Our target was a K Homology (KH) domain-containing protein from Archaea, a member of a family best known for binding single-stranded nucleic acids. The binder was a small helical protein of 72 residues, and we changed it a little at a time, always starting from the best design so far, which I'll call the baseline. Both chains are numbered sequentially.

Target sequence: MRVERINIPKERIAPAIGAGGEVRERIEGETGVELDFDSETGLVMIKGKEENPVGLMTARDVIKAIGRGFSPEKAFGLFNEEIYLDAIDITRYSGKSKKAKTRLKGRVIGRDGKTRRLIEEYTDTSLSIYGKTVACIGFPEKVQVVREAVHMLLDGAPHSAVYNFLEEKKEEAEKPLELWK

Starting binder: MTEVEKNIEMAELAIAEGRHMLATGEATDGEMQSVLNLPKKLRFHGKNSGEDTSEPVADLEEAMAALEEALA

Backbone model:
């Protein structure tokens, strides 16, 4: 029996369990692990057989996604092994300044959530801006596009430059039939 | 133990499980594919973390390629 340990913000423990335990039960059922939550510390223990490393890793990623602010429904996308989770630490750009962190988070979200929504639509990903991270769920090639777009925003690039970059990458990915060259 | 080191250890367990599945013939194609996908995830996370995982991940990918070839 292996035990993986992950800490998430204490306030995310309740979403990770679900109102009647349904989120915990879904994760345990999909992955074959046993989950143990400590609401006072934010510790999550993921217990699984050594023969089930895939289940252990998947459950850890789902819990991590919920801890990064994703709803359980979005985090459940990670049950698909082709779907990846990535997180970018905003403090690498803001340093210790709360004002800078808040401003940079605002750049990624955009007015009325426009920038986040456009990134998600161009790349077919889900984003969560929570605490000190920008997290992304999606196919790995798309997640890397999101990663670059977010880095541009955190570096202060104009939003128009970011949107042009996203459009160029979407067009490159949609070039069909290179296989019949 | 770092998160990267934990992930490498999990991948080693996955390779051992893949060898067991091959020897017994008891796994479904889906179960085997799940095991074979794990090193790709580790390379992705290592790349994005900035840690040099190139040598350990390459060793795992070689073992996984041998498993895939044995299945064909």
């Amino acid at each position: 029996m292996r035990v993986e340990r992950i800490n998430i913000p204490k306030e995310r423990i309740a979403p990770a369990i679900g109102a009647g335990g349904e989120v915990r039960e879904r994760i345990e059922g999909e992955t074959g692990v046993e989950l143990d939550f400590d609401s006072e510390t934010g510790l999550v223990m993921i217990k699984g057989k050594e023969e089930n490393p895939v289940g252990l890793m998947t459950a850890r990623d789902v819990i991590k996604a919920i801890g990064r602010g994703f709803s359980p429904e979005k985090a459940f996308g990670l049950f698909n092994e082709e779907i990846y989770l990535d997180a970018i630490d905003i403090t690498r750009y803001s340093g210790k300044s709360k004002k800078a962190k808040t401003r940079l988070k605002g750049r990624v979200i955009g007015r009325d959530g426009k920038t986040r929504r456009l990134i998600e639509e161009y790349t077919d990903t889900s984003l969560s801006i929570y605490g000190k991270t920008v997290a992304c769920i999606g196919f790995p090639e798309k997640v890397q596009v999101v990663r670059e777009a977010v880095h541009m925003l955190l570096d202060g690039a104009p939003h128009s430059a970011v949107y042009n970059f996203l459009e160029e990458k979407k067009e490159e990915a949609e070039k069909p039939l290179e296989l019949w060259k | 133990m770092t998160e990267v080191e934990k992930n490498i250890e999990m991948a080693e367990l996955a390779i051992a499980e893949g060898r067991h599945m091959l020897a017994t013939g008891e796994a479904t194609d889906g179960e085997m594919q799940s095991v074979l996908n794990l090193p790709k995830k580790l390379r992705f996370h290592g790349k994005n973390s900035g840690e040099d995982t190139s040598e350990p991940v390459a060793d795992l990918e070689e073992a996984m390629a041998a498993l895939e070839e044995a299945l064909a």

Here is the site. On the target, helix residues P53, V54, L56 and M57 formed a largely greasy patch, with the charged residues R60, D61 and K64 further along. On one side lay the strand residues R2, E4 and R5 and the acidic loop pair E50 and E51. On the other lay Y84 and D86, next to a second helix carrying P140, V143, Q144 and R147.

The binder met this surface with two helices. In helix 1, E3 paired with the target's K64 and E9 with its R2, while M10, L13 and A14 covered the greasy patch. In helix 2, S34, L38, K41, F44 and N48 ran from V54 across to R147.

Everything you'll hear about structure and binding was computed by a model; the effects are likely, but nobody has verified them at the bench.

## S34G/K41M

The first design changed two helix 2 residues, serine 34 to glycine and lysine 41 to methionine. Here is the call for S34G/K41M: binding was predicted to be down. In the baseline, S34 sat against the target's V54 and hydrogen-bonded to E81, while K41 lay over M57 and Y84. The model gave no trustworthy placement for the variant, so its new contacts are unknown. Glycine has no side chain to replace serine's hydrogen bond, which may have contributed, but the two mutations were not separated. The baseline stayed put.

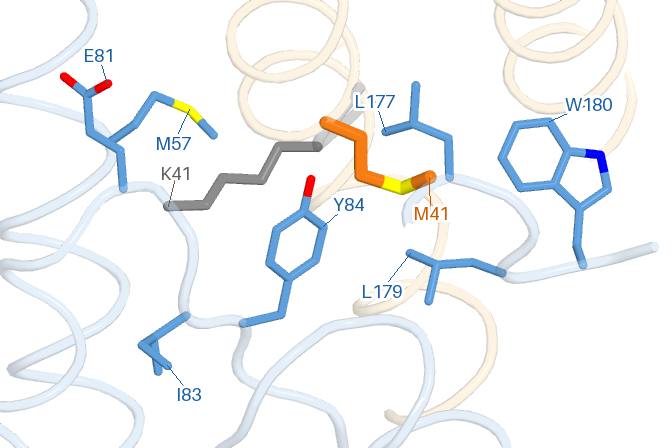
K41M in close-up, with the old side chain in gray, the new one in orange, and the target's M57, E81, I83, Y84, L177, L179 and W180 in blue. Only one of the repeated predictions is pictured each time, with dashes for its possible hydrogen bonds; the description keeps to bonds found in a majority of the models.

## E3D/F44I

Next came glutamate 3 to aspartate in helix 1, together with phenylalanine 44 to isoleucine in helix 2. With E3D/F44I adopted, the target was expected to be held more weakly. E3 had formed a salt bridge with the target's K64, and F44 had covered Y84, D86, P140, V143 and Q144. Again the model could not place the variant reliably. Isoleucine is smaller than phenylalanine and not aromatic, so it probably filled that broad contact less well, though E3D may share the blame. We kept the baseline.

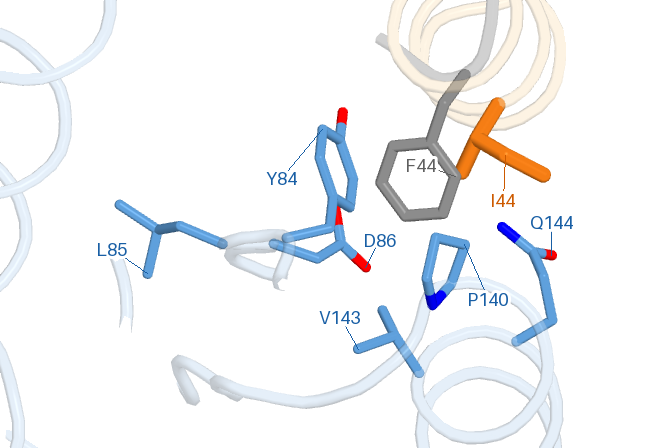
F44I in close-up, with the target's Y84, L85, D86, P140, V143 and Q144.

## F44R

This design had a single mutation, phenylalanine 44 to arginine. Our calculations indicated that F44R disfavored complex formation with the target. The baseline's F44 was still the side chain spanning Y84 to Q144, and no dependable pose emerged for arginine there. With only one mutation, the predicted loss belongs to it. The likely reason is polarity: arginine carries a charge into a place where the aromatic ring had lain against Y84, P140 and V143. The nearby acid, D86, evidently did not make up for that in the prediction. The baseline was unchanged.

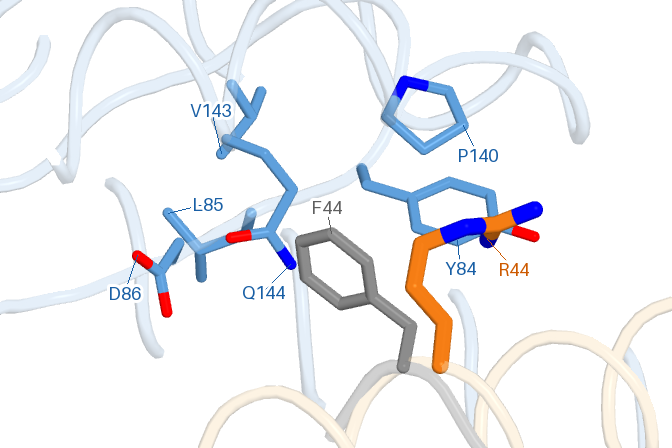
F44R laid onto the earlier design's pose, with the target's Y84, L85, D86, P140, V143 and Q144.

## K40R

Another single mutation followed, lysine 40 to arginine in helix 2. Versus the baseline, K40R was predicted to bind equally well. Lysine 40 had only grazed the target's Y84, and arginine did the same. Both side chains are long and positively charged, so a swap at the edge of the contact plausibly changed little. The baseline carried on as it was.

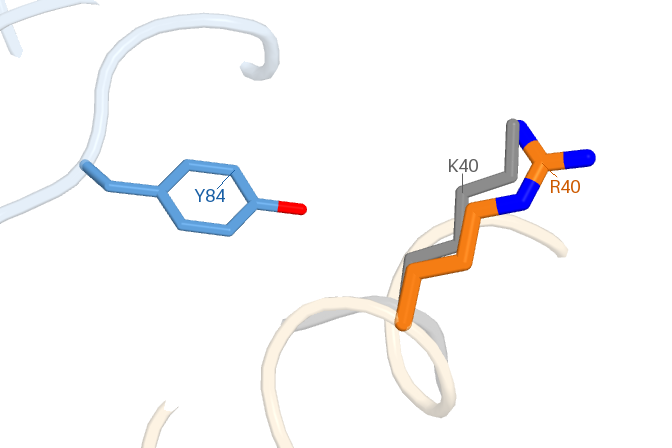
K40R in close-up, with the target's Y84.

## E17A/F44W

Here glutamate 17 in helix 1 became alanine, and phenylalanine 44 became tryptophan. The E17A/F44W variant's predicted grip on the target was tighter than before. Residue 17 moved from contact with the target's E51 to contact with P53. W44 kept Y84, D86, P140 and V143 but no longer touched Q144. Elsewhere, K41 gained a hydrogen bond to the backbone of I83, and N48 exchanged its bond to D86 for one to R147. L13 lost its contact with P53.

Tryptophan is larger than phenylalanine and still aromatic, which may suit this surface, but the pair was tested together and neither mutation can claim the gain. This design became the new baseline.

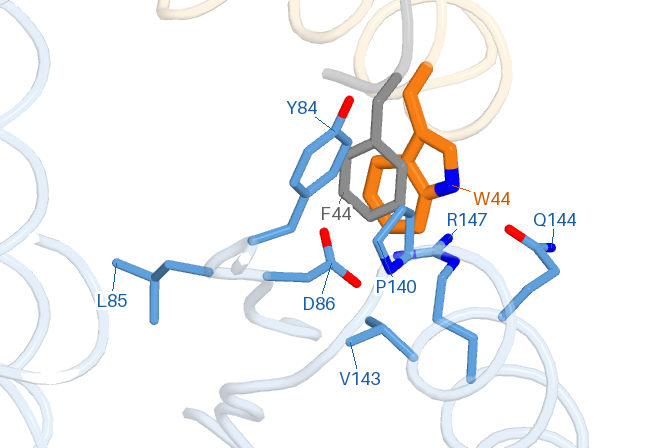
F44W in close-up, with the target's Y84, L85, D86, P140, V143, Q144 and R147.

## A17E/M64Q

Working from that baseline, this design returned position 17 to glutamate and changed methionine 64, in helix 3, to glutamine. Here is the call for A17E/M64Q: binding was predicted to be down. Residue 17 swapped its contact with the target's P53 for one with E51. Position 64 made no steady contact either way. M10 picked up R2, while N48 lost its hydrogen bond to R147. That lost bond may have mattered, but the contacts don't tell us which mutation did the harm. The baseline kept alanine 17.

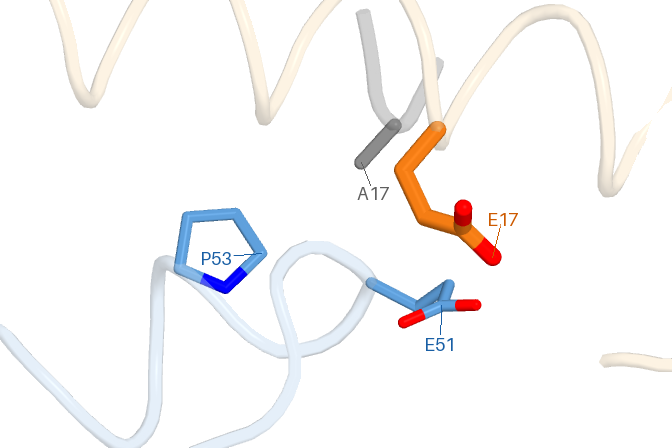
A17E in close-up, with the target's E51 and P53.

## K6R/K41G

Two lysines changed next, K6 to arginine in helix 1 and K41 to glycine in helix 2. With K6R/K41G adopted, the target was expected to be held much more weakly. In the baseline, K6 only brushed the target's R5 and R60. K41 did more, covering M57 and Y84 and hydrogen-bonding to the backbone of I83. The variant had no pose we could rely on. Glycine has no side chain to do any of lysine's work, so K41G is a reasonable suspect, though K6R was there too. Neither mutation was carried forward.

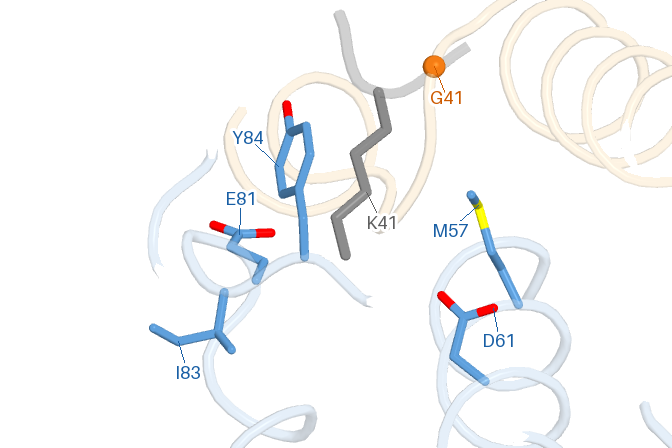
K41G laid onto the earlier design's pose, with the target's M57, D61, E81, I83 and Y84.

## A17E/G46L

Glutamate returned at position 17 once more, this time alongside glycine 46 to leucine in helix 2. Our calculations indicated that A17E/G46L strongly favored complex formation with the target. E17 now touched both E51 and P53. L46 made no steady contact with the target, and neither had G46. Around them, L13 regained P53, K41 gained a hydrogen bond to the backbone of E81, and W44 gained one to Q144.

Those gains fit the large predicted improvement, but they don't say which mutation brought them. Since A17E had appeared in a weaker pairing, it can't simply be called the cause. Both mutations entered the baseline.

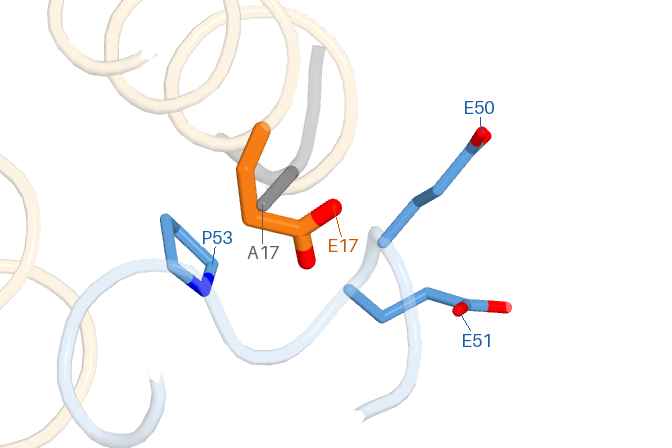
A17E in close-up, with the target's E50, E51 and P53.

## E3P/L38A

This design put proline at position 3 in helix 1 and alanine at position 38 in helix 2. Versus the baseline, E3P/L38A was predicted to bind worse. The salt bridge between E3 and the target's K64 disappeared, and P3 made no steady contact. L38 had covered P53, V54 and M57; A38 reached only M57. L13 also let go of E50 and P53, while E9 and K41 picked up some packing. Proline has no charge to offer K64 and alanine is smaller than leucine, so both changes probably cost something, in proportions we can't separate. The baseline stood.

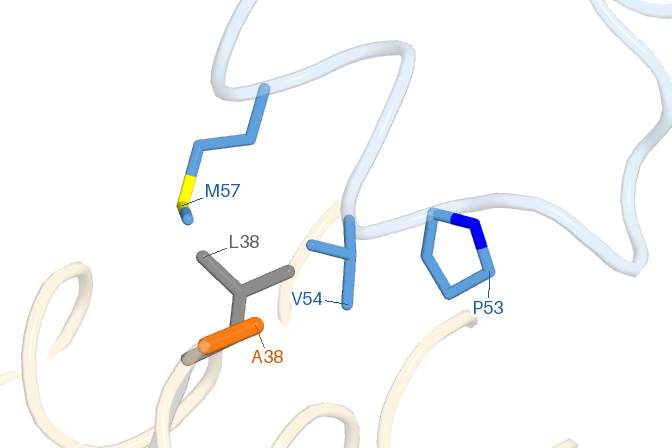
L38A in close-up, with the target's P53, V54 and M57.

## L38W/W44I

Two large contacts in helix 2 changed together, leucine 38 to tryptophan and tryptophan 44 to isoleucine. The L38W/W44I variant's predicted grip on the target was much looser than before. L38 had rested on the target's P53, V54 and M57. W44 had covered Y84, D86, P140, V143 and R147 and hydrogen-bonded to Q144. The model offered no believable arrangement for the replacements. Isoleucine has no ring and can't make a side-chain hydrogen bond, which likely hurt, but L38W could have done as much damage. We went back to the baseline.

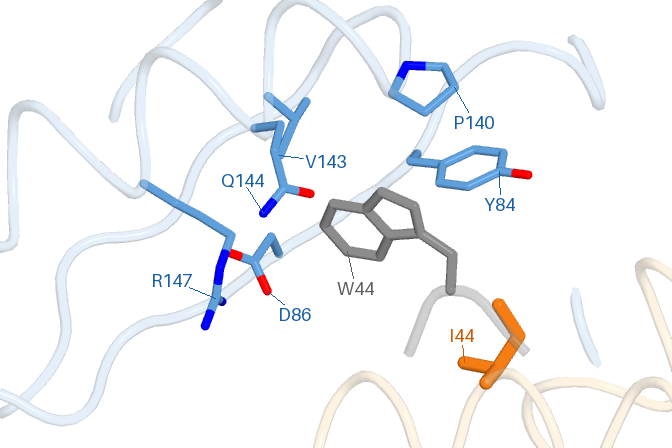
W44I laid onto the earlier design's pose, with the target's Y84, D86, P140, V143, Q144 and R147.

## L38M/H45F

Leucine 38 now became methionine, and its helix 2 neighbor histidine 45 became phenylalanine. Here is the call for L38M/H45F: binding was predicted to be far down. Yet M38 kept all three of leucine's target contacts, P53, V54 and M57, and F45 packed against L85, where H45 had made only light contact. K41 gained M57 as well. Against that, M10 lost P53 and W44 lost P140. Those losses look too small to account for such a large drop, so the contacts leave this one unexplained. The baseline was retained.

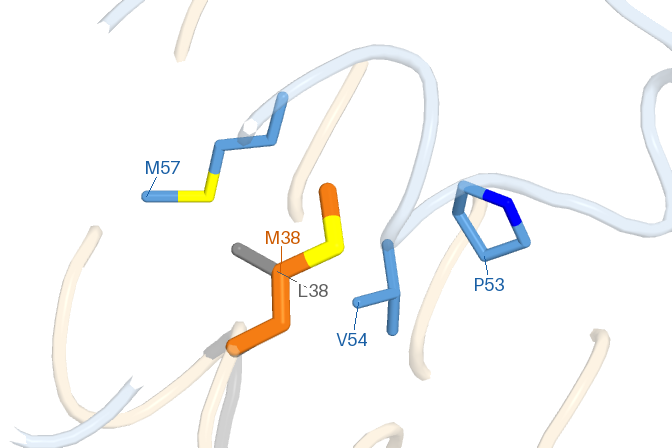
L38M in close-up, with the target's P53, V54 and M57.

## E17R/W44F

This design placed arginine at position 17 and returned position 44 to phenylalanine. With E17R/W44F adopted, the target was expected to be held about equally tightly. R17 kept E51 and P53 and added a hydrogen bond to the backbone of E51. F44 kept Y84, P140 and V143, but lost D86, R147 and the hydrogen bond to Q144. A14 also lost P53. Arginine's positive charge suits the acidic E51, so a gain there may have offset the smaller ring's losses. The baseline was not replaced.

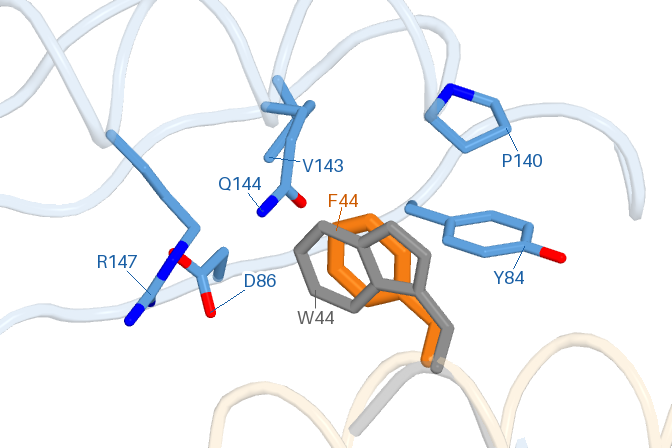
W44F in close-up, with the target's Y84, D86, P140, V143, Q144 and R147.

## A14P/L38A

Proline went in at position 14 of helix 1, and alanine was tried again at position 38. Our calculations indicated that A14P/L38A strongly disfavored complex formation with the target. P14 kept P53 and added M57, while A38 again held only M57. M10 gained R60 but lost P53 and L56, and K6 lost its hydrogen bond to the backbone of R5. Alanine's smaller size probably left the greasy patch less well covered. How much A14P added to the loss is unknown. Both mutations were dropped.

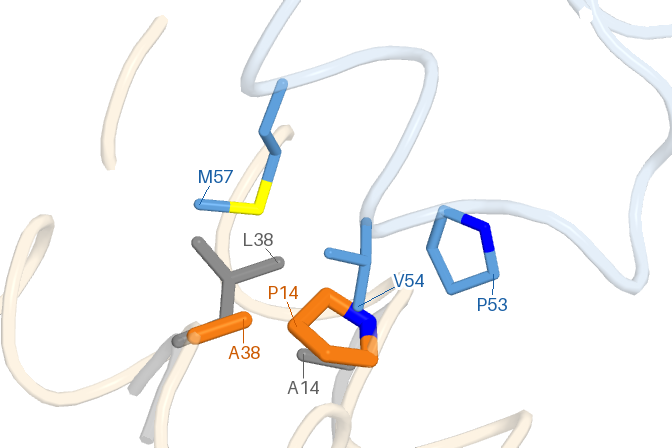
L38A and A14P in close-up, with the target's P53, V54 and M57.

## P39I

A lone mutation came next, proline 39 to isoleucine in helix 2. Versus the baseline, P39I was predicted to bind better. Neither side chain made a steady contact with the target, so any benefit had to be indirect. K41 gained a salt bridge with D61 but lost its hydrogen bond to the backbone of E81. N48 lost its bond to R147, and A14 lost its packing on P53. Pairing lysine's positive charge with D61's negative one may have helped, though the mixed contacts don't fully explain the gain. P39I joined the baseline.

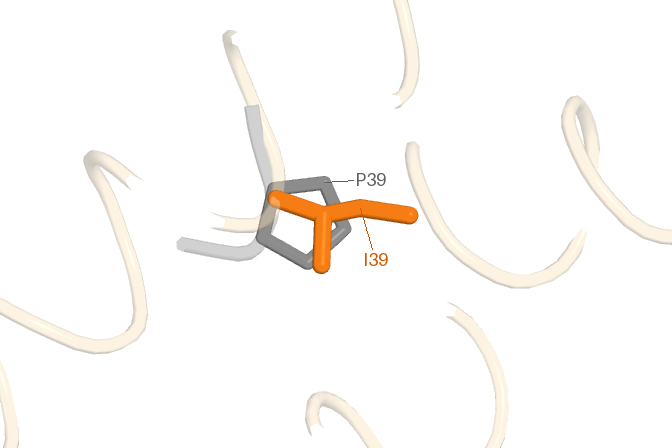
P39I in close-up; no target residue is close enough to be drawn.

## E9L/A14D

In helix 1, glutamate 9 became leucine and alanine 14 became aspartate. The E9L/A14D variant's predicted grip on the target was much looser than before. E9 had formed a salt bridge with the target's R2, and A14 had lightly touched P53. No firm pose came back for the variant. Leucine can't pair with R2's charge, which probably cost binding, but the effect of A14D wasn't isolated. The baseline stayed in place.

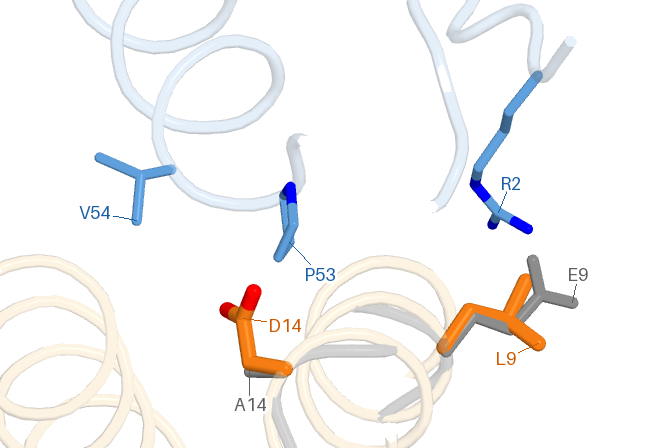
A14D and E9L laid onto the earlier design's pose, with the target's R2, P53 and V54.

## L13F/A14Y

The last design enlarged two neighbors in helix 1, leucine 13 to phenylalanine and alanine 14 to tyrosine. Here is the call for L13F/A14Y: binding was predicted to be far down. L13 had packed on R2, E50 and P53, but F13 only skimmed R2. Y14 did pack on P53, and H45 gained a hydrogen bond to the backbone of L85. Meanwhile E9 lost its salt bridge with R2, and M10 lost E4 and P53. The added bulk may have crowded helix 1 away from its earlier contacts, with neither mutation singled out. The baseline survived unchanged.

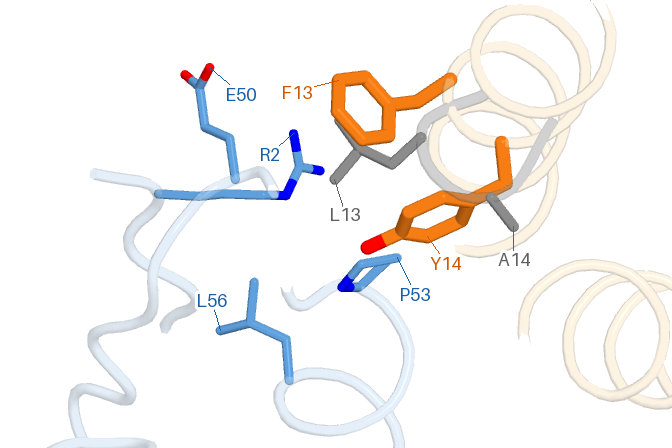
L13F and A14Y in close-up, with the target's R2, E50, P53 and L56.

## What this target wants

The overall best was therefore the P39I design, which also carried F44W and G46L and had glutamate back at position 17. It was predicted to bind far better than the starting binder.

Final binder: MTEVEKNIEMAELAIAEGRHMLATGEATDGEMQSVLNLIKKLRWHLKNSGEDTSEPVADLEEAMAALEEALA

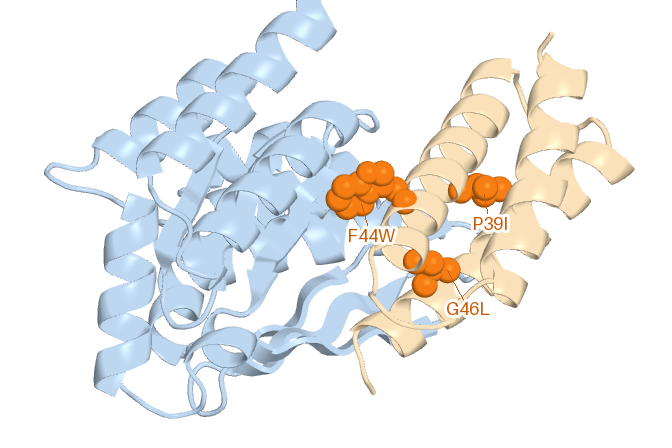
The whole final complex, with the target in pale blue, the binder in pale orange, and the side chains that differ from the start as orange spheres.

So what do the predictions favor? Start at position 44, facing the target's Y84, P140 and V143. They favor a large aromatic there: arginine alone was worse, and isoleucine was worse in both pairings. Tryptophan over phenylalanine is less certain, because their comparisons always included a change at position 17.

Over P53, V54 and M57, the predictions favor keeping leucine 38. Alanine, tryptophan and methionine all came out worse, though always with a partner mutation. Leucine 13 and a small alanine 14 also look worth keeping, with the same caution.

Around the rim, match the charges. Glutamates 3 and 9 faced K64 and R2, and lysine 41 reached D61 and the loop near I83. Designs that removed these side chains were predicted to be weaker, but never with one mutation alone. Position 17 looked more forgiving, and its best residue remains unsettled.

Finally, look beyond direct contacts. P39I helped in the prediction without touching the target, and G46L was part of a strong pairing. What to avoid, on this evidence, is a charge in place of the aromatic at 44, lost charge pairs at the rim, and trimmed or oversized side chains over the greasy patch.